Mutating an antibody Fv against an alphaproteobacterial metal-binding protein

Our target was a metal-binding protein from Alphaproteobacteria, or possibly one domain of it: MQNDPQSSAESELLVCVKCRRGPEAPADDRRPGRRLYDRLCALGPPAGVRLRAVECLQNCEAGCTVALRGAGRWTYVYGQLDDEAHAETLLDGAGRYHATADGLIPWRERPEHFKRNCVARVPPATFPDPLQETDQ

Our starting antibody Fv, with residues numbered sequentially along each chain, was this: VH: QVQLQESGPGLVKPSETLSLTCTVSGFSISKQLWSWIRQPPGKGLEWIGYIFSDGLTKFHSPLKSRVTISVDTSKNQFSLKLSSVTAADTAVYYCAKLPGGYDPYSTSNTYKGYWGQGTLVTVSS VL: DIQMTQSPSSLSASVGDRVTITCRASENIFNWLAWYQQKQGKAPKLLLYAGSNLEDGVPSRFSGSGSGTDYTLTISSLQPEDFATYFCQHLFKSPYTFGQGTKLEIK

Computed backbone of the complex, before any changes:
Amino acid sequence: MQNDPQSSAESELLVCVKCRRGPEAPADDRRPGRRLYDRLCALGPPAGVRLRAVECLQNCEAGCTVALRGAGRWTYVYGQLDDEAHAETLLDGAGRYHATADGLIPWRERPEHFKRNCVARVPPATFPDPLQETDQ
Amino acid sequence: QVQLQESGPGLVKPSETLSLTCTVSGFSISKQLWSWIRQPPGKGLEWIGYIFSDGLTKFHSPLKSRVTISVDTSKNQFSLKLSSVTAADTAVYYCAKLPGGYDPYSTSNTYKGYWGQGTLVTVSS
Amino acid sequence: DIQMTQSPSSLSASVGDRVTITCRASENIFNWLAWYQQKQGKAPKLLLYAGSNLEDGVPSRFSGSGSGTDYTLTISSLQPEDFATYFCQHLFKSPYTFGQGTKLEIK
């Protein structure tokens, strides 16, 4: 997929639907990650944010895991999400994320969960090589 | 096409429990968020709470200790109980699907809001 | 809790007038705002969702604008059937509070 000017205005919230809360496997069809996804869909994302289900973000053993991404923005991965407690917090954070041009929510404006539970952040594909020397 | 209908007693004695049921027709209650709202006569609207169709609830905090919302997906219904009522709980009670929601596979009807006609509940000795 | 403040609380206008009602949220609600019309003795009727999206069957003289904390409902040419009380509601995070309402009276 190529970047286009309109896609830079859209962000995605990726939700791992396979995540579980702890080692016990759910009885069947309603893992906490899937419940989180369904509840986010019922609430609806803020303008400019698209919800997407994904099957694994490789952080499935404790808490739900999500990722926020957008063209030209840093990608953030958050873990330790609770499907009963964090759906609205996540949409609040997604809206704040989308409101930035680069995905970097000012620290004081981040939801508390986002301050403590970032698993990783990944620069946008166009991020300059910090080791490459450049002329002024 | 889509209709929400409140049902239950219109008169409730103080200290007893107000109990209402909303029947949804023309639209599946599953995977949706469902709200109760009330309006005292001549006054504004107060959101009471919602329920996800999987049973998770959120309530307006002043009412939280007295409110139960439940869902029965097999009957396509959701219900409100408000315990220990007083005259201050006299209001028109509405059930509603508030606008919003997101279905990546279908957008028909999941985004729209729907309100019941409302039912007056009077708390009187 | 997010507080919604509507203004004015009432206004009088003539048929054909342009009418503007404002709604201010105590924090950013990211366009998660609905506008309702309520006639005496009736349930609220949804006019607009997500700040500016017109509900099916609502006349095009109704429009919404705004962002962040400040939102506006506009009726471009008031009609006799537009006598009602108007409410805003945020739908960003629970509790989903309403504005106190604006009573629109015809002169």

Let us begin with the site. The heavy chain met a target helix bearing R39, A42 and L43. The light chain covered the adjoining G44–P46 loop and another helix bearing the acidic E88 and D92. All structures and outcomes here were model predictions, and experiments might show something different.

1. Heavy-chain L56K + light-chain F30L placed below the starting design in predicted binding. The lysine formed a salt bridge with target E84 but gave up the leucine's contact with R39, and nearby heavy-chain D54 lost its salt bridge to that arginine. In CDR-L1, the new leucine lay against target D92 and G95, where phenylalanine had covered G95 and R96. Perhaps a positive charge beside R39 cost more than it gained, though the mutations were not separated.

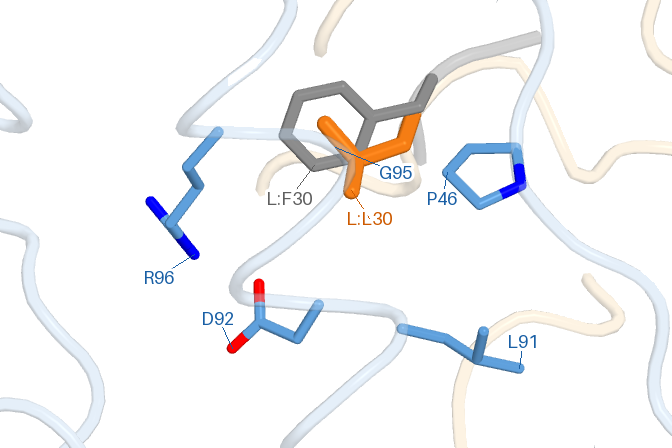
Light-chain F30L near target D92, G95 and R96, with the old side chain gray, the new one orange and the target's residues blue. In every panel, a dashed line is a polar contact in that particular model; some don't hold up in repeat predictions, and the text doesn't count them.

2. The heavy-chain G101V + light-chain K93T mutant was predicted to bind far less avidly than the starting design. It could not be placed reliably on the target, so we had only the old contacts to reason from. The glycine, in CDR-H3, had skimmed target C41 through G44, where a branched valine may not have fitted. The lysine had formed a salt bridge with target D92, which threonine cannot do. Either could have contributed.

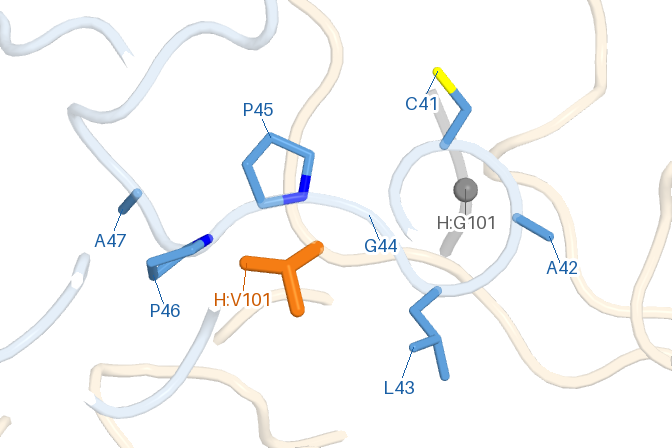
Heavy-chain G101V laid onto the earlier design's pose, beside target C41 through A47.

3. For heavy-chain F52D + light-chain K93R, predicted affinity was severely compromised. Again, no dependable binding arrangement emerged. The phenylalanine in CDR-H2 had rested against target R39, A42 and L43, a largely nonpolar surface poorly suited to a small, charged aspartate. Arginine at least preserved the lysine's charge, so the lost ring was the likelier cause.

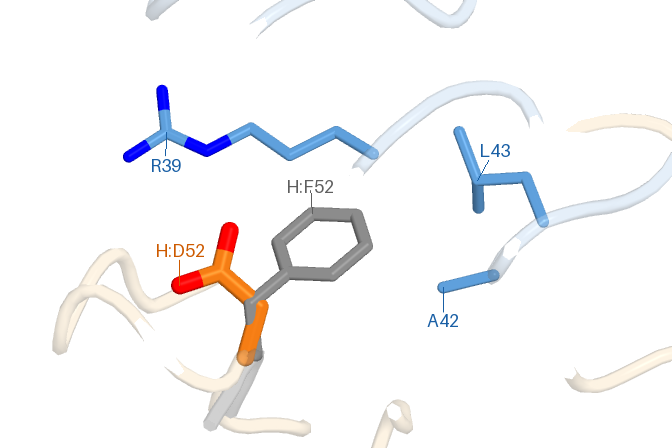
Heavy-chain F52D laid onto the earlier design's pose, beside target R39, A42 and L43.

4. With light-chain F30N + K93R, the modelled grip tightened, and this became the best design so far. The direct contacts did not explain it. Asparagine only grazed target D92, where phenylalanine had covered G95 and R96, and arginine brushed E88 without the old salt bridge to D92. Meanwhile, light-chain Y96 gained a hydrogen bond to target E88 as light-chain S94 lost its side-chain bond there. Seeing K93R tolerated also strengthened the case against heavy-chain F52D.

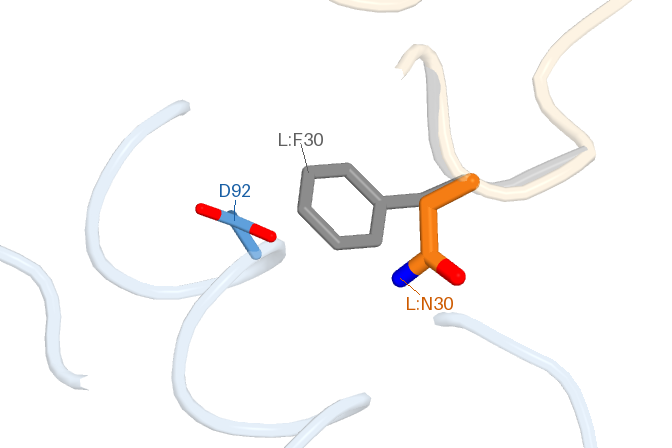
Light-chain F30N near target D92, with the old binder laid onto the new pose.

5. We next had light-chain S94H, which tightened the predicted grip again and was carried forward. The serine, in CDR-L3, had held target E88 through its backbone alone. Histidine kept that hydrogen bond and added one from its side chain, while light-chain Y96 settled against the same glutamate. A longer hydrogen-bond donor seemed to suit this carboxylate, and here the gain belonged to a single mutation.

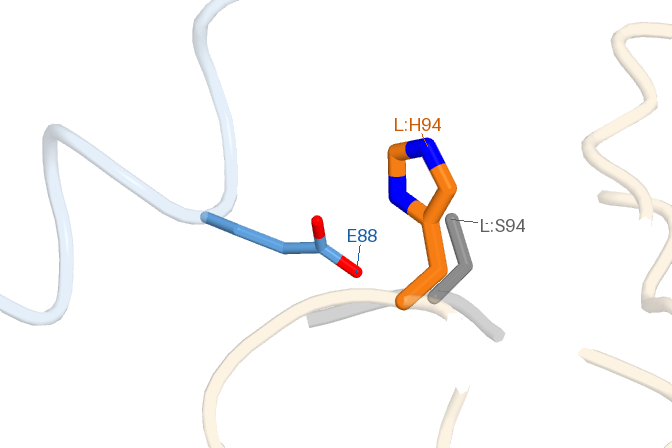
Light-chain S94H beside target E88.

6. Heavy-chain Y111F came out as a probably neutral change in predicted binding, and we left it behind. This CDR-H3 tyrosine had made no lasting contact with the target, and phenylalanine merely brushed P45. Heavy-chain Y102 gained a hydrogen bond to the backbone of target L51 without evident benefit. The missing hydroxyl had apparently been doing little.

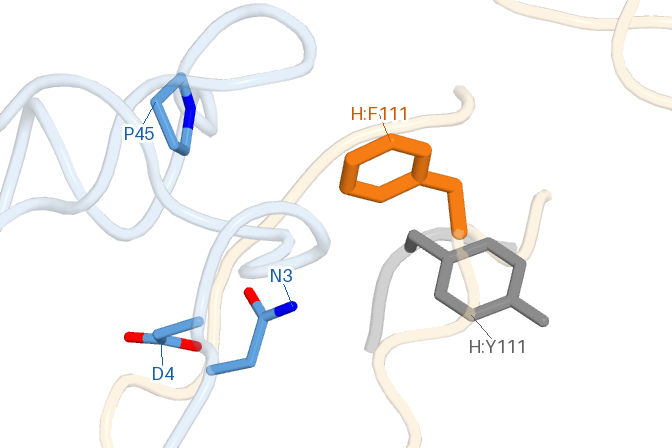
Heavy-chain Y111F with target N3, D4 and P45.

7. Heavy-chain P104F + Y111H was computed to be level with the best design so far, and was not kept. The proline had just reached target Y37, whereas phenylalanine leaned on Q6, near the target's N-terminus. Histidine, like the tyrosine before it, found no steady partner. A contact with a possibly mobile tail may have been worth little.

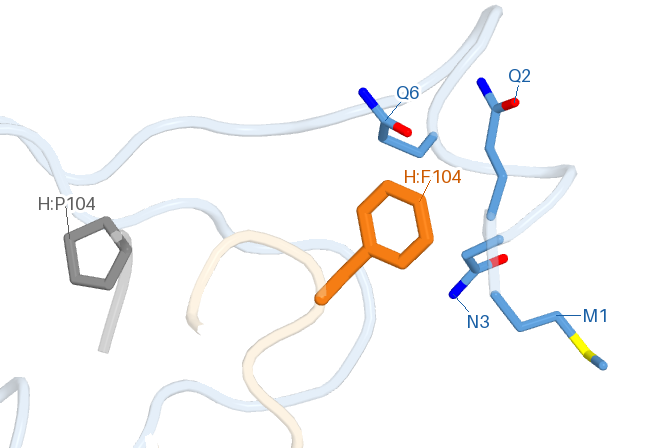
Heavy-chain P104F near target M1, Q2, N3 and Q6, with the old binder laid onto the new pose.

8. The light-chain R93N mutant was expected to bind far less avidly than the best design so far. Yet asparagine lay against target E88, as arginine had by then. The visible changes were across the interface: heavy-chain F52 left target L43, and heavy-chain G101 and Y102 lost backbone hydrogen bonds to A42 and C41, while other contacts formed, including heavy-chain Y105 with target E10. The local contacts did not account for so large a drop.

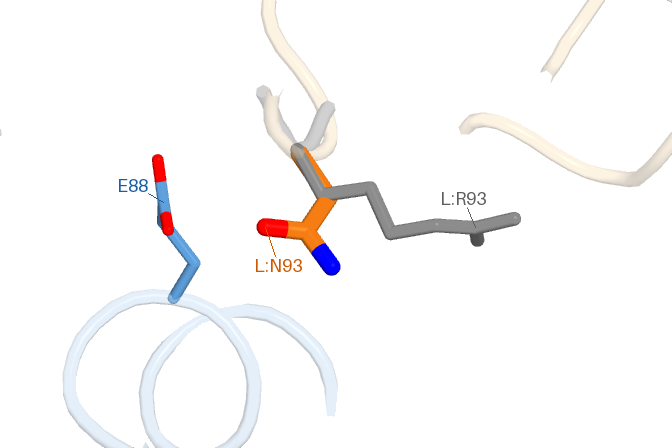
Light-chain R93N beside target E88.

9. For light-chain F92L + R93T, predicted affinity improved, and both mutations were carried forward. Leucine took over the contact with target D92, and threonine the one with E88. The pose shifted: heavy-chain Y50 came against target E88, D103 against P45, and Y105 hydrogen-bonded to E10. The backbone bonds lost with R93N disappeared here too, so they were evidently dispensable, as was a positive charge at light-chain 93. Smaller side chains may have let CDR-L3 seat differently, but neither mutation could claim the credit alone.

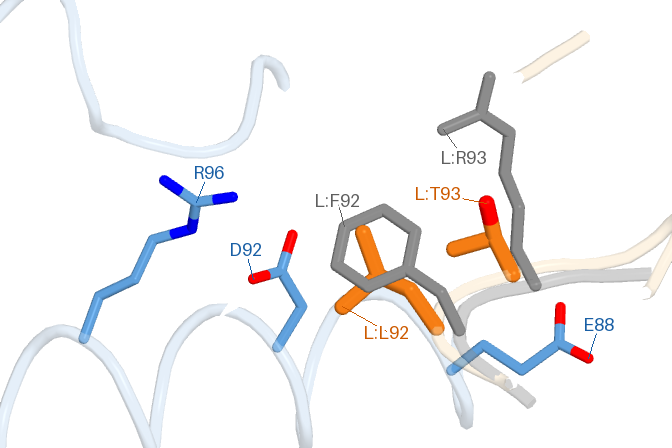
Light-chain F92L + R93T with target E88, D92 and R96.

10. With heavy-chain T110I + light-chain H94S, the modelled grip loosened, and we kept neither. Isoleucine lost the threonine's contact with target A42. Serine retained only the backbone hydrogen bond to target E88, giving up the histidine's side-chain bond and packing, and heavy-chain Y50 also stopped resting against that glutamate. This agreed with the earlier gain from histidine, although T110I may have shared the blame.

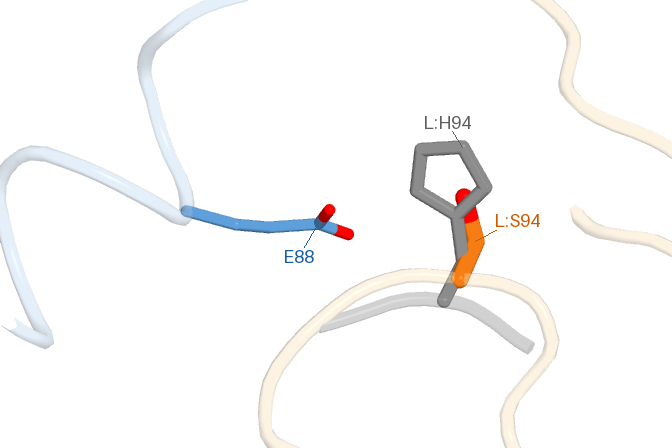
Light-chain H94S beside target E88.

11. Then came light-chain N30Y + W32A, which weakened the predicted hold and was set aside. Tyrosine lay against target R96, which asparagine had only skirted. Alanine, however, reached nothing, where tryptophan had spanned target P46 and L91. The pose shifted, and light-chain N28 lost its backbone hydrogen bond to target R96. Removing a broad ring from a nonpolar patch was the plausible cause, though it was not tested alone.

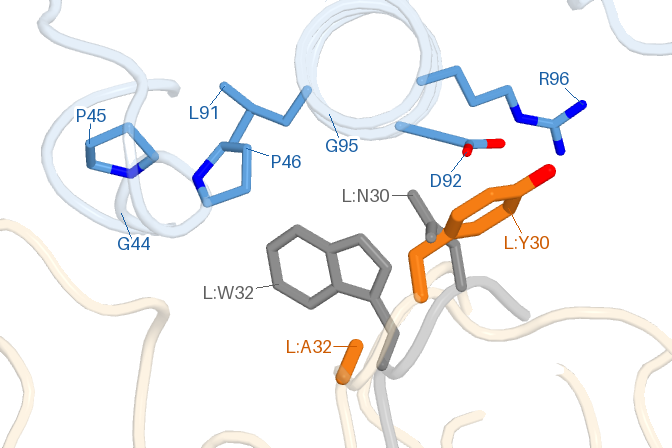
Light-chain N30Y + W32A with target G44, P45, P46, L91 and R96.

12. Heavy-chain G100K was probably neutral for predicted binding, so the glycine stayed. It had scarcely reached target L43, and lysine now lay against that leucine, presumably through its hydrocarbon stem. Elsewhere in CDR-H3, Y111 gained a hydrogen bond to the backbone of target C41, while D103 left target P45 and Y105 left E10. The loop seemed to trade contacts of similar worth.

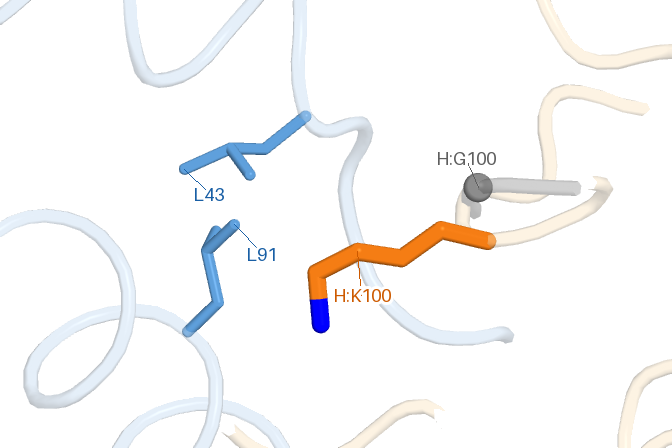
Heavy-chain G100K near target L43 and L91.

13. Heavy-chain Y50H stood level with the best design so far in computed binding, and was not adopted. The tyrosine had both touched and hydrogen-bonded to target E88, which the shorter histidine hardly reached. The pose shifted, restoring the CDR-H3 backbone bonds to target C41 and A42 while giving up contacts with P45 and E10. That exchange may have offset the loss.

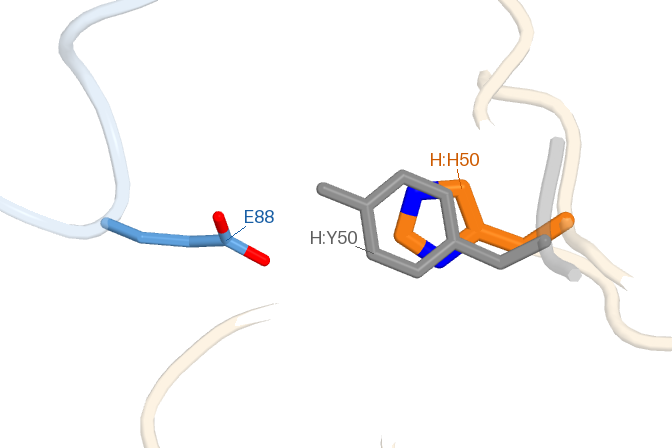
Heavy-chain Y50H beside target E88.

14. The heavy-chain Y105F mutant was expected to bind about as well as the best design so far, which stayed unchanged. Tyrosine had hydrogen-bonded to target E10 and rested against E10 and R50. Phenylalanine, lacking the hydroxyl, left both and only grazed Y37. Heavy-chain T110 also lost touch with target A42. These contacts apparently contributed little.

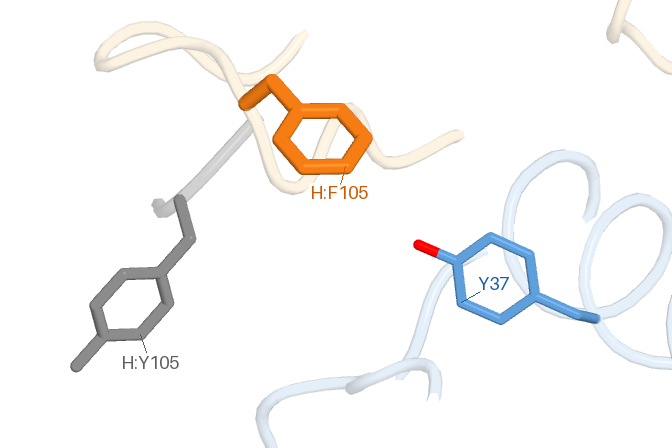
Heavy-chain Y105F near target Y37, with the old binder laid onto the new pose.

15. For heavy-chain L56F + G100D, predicted affinity fell sharply, and we kept neither. No trustworthy complex was obtained. The leucine had sat against target R39 and E84, where a bulkier ring might have crowded the fit. The glycine had been next to target L43. Since lysine was tolerated there, size alone seemed an unlikely problem, but a short carboxylate beside a leucine could have been costly. The pair left the cause unresolved.

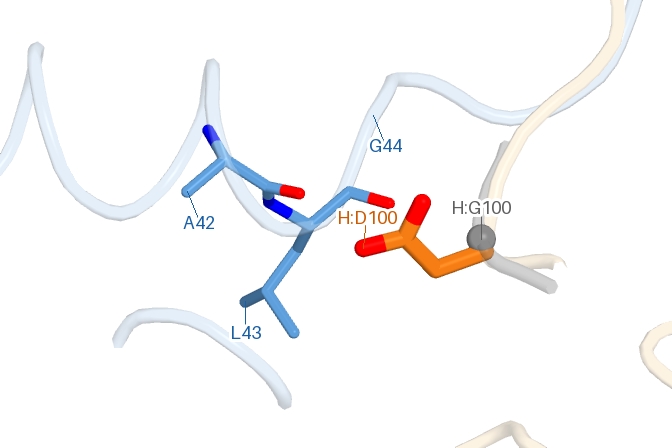
Heavy-chain G100D laid onto the earlier design's pose, beside target A42, L43 and G44.

16. With light-chain Y96F, the modelled grip neither tightened nor loosened, and the tyrosine stayed. It had hydrogen-bonded to target E88 and pressed against it, while phenylalanine made only glancing contact. As with heavy-chain Y50H, one partner of that glutamate could be spared, perhaps because the others remained.

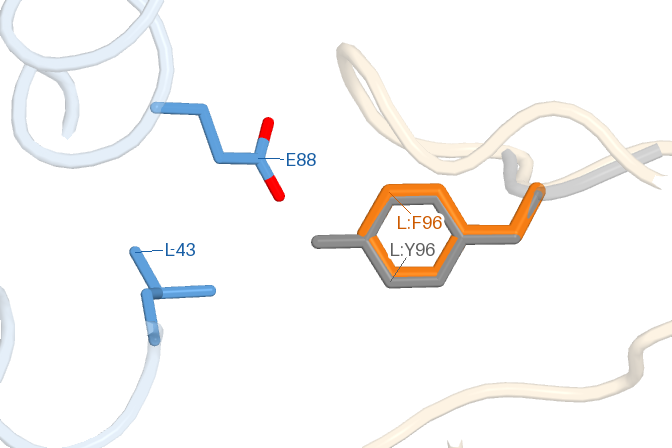
Light-chain Y96F near target L43 and E88.

The best design overall was therefore the ninth mutant. It differed from the start by light-chain F30N + F92L + K93T + S94H, and was predicted to bind far better, with a confidently modelled interface.

Here is its sequence: VH: QVQLQESGPGLVKPSETLSLTCTVSGFSISKQLWSWIRQPPGKGLEWIGYIFSDGLTKFHSPLKSRVTISVDTSKNQFSLKLSSVTAADTAVYYCAKLPGGYDPYSTSNTYKGYWGQGTLVTVSS VL: DIQMTQSPSSLSASVGDRVTITCRASENINNWLAWYQQKQGKAPKLLLYAGSNLEDGVPSRFSGSGSGTDYTLTISSLQPEDFATYFCQHLLTHPYTFGQGTKLEIK

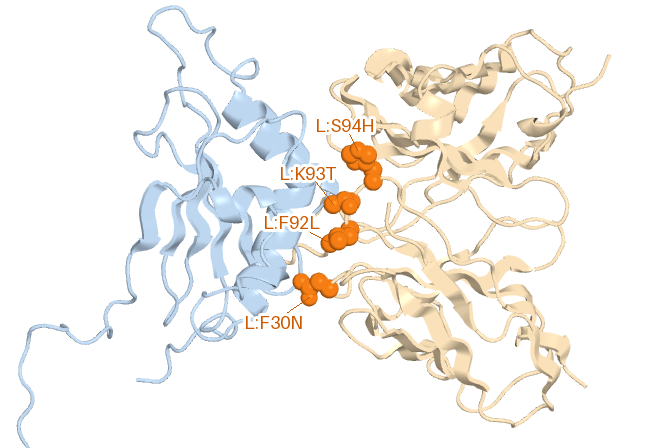
The whole final complex, with the target pale blue, the binder pale orange and the side chains that differ from the start as orange spheres.

So what did this target want? The predictions favored surrounding target E88 with hydrogen-bond donors, most clearly histidine at light-chain 94. The tyrosines at heavy-chain 50 and light-chain 96 joined in, though each could be replaced singly. Alongside, the predictions favored leucine with threonine at light-chain 92 and 93, and accepted a small polar residue at light-chain 30.

On evidence from paired mutations, they also favored keeping aromatic rings on the nonpolar patches: heavy-chain F52 over target A42 and L43, and light-chain W32 over P46 and L91. The same caution applied to heavy-chain L56, beside the D54 salt bridge to target R39, and to the compact heavy-chain G101.

The clearest thing to avoid was asparagine at light-chain 93, with aspartate at heavy-chain 52 or 100 and valine at heavy-chain 101 also suspect. The mutations tried at heavy-chain 104, 105 and 111 made little predicted difference. The predictions favored improving the light chain's fit along the E88 helix while preserving the nonpolar contacts around it.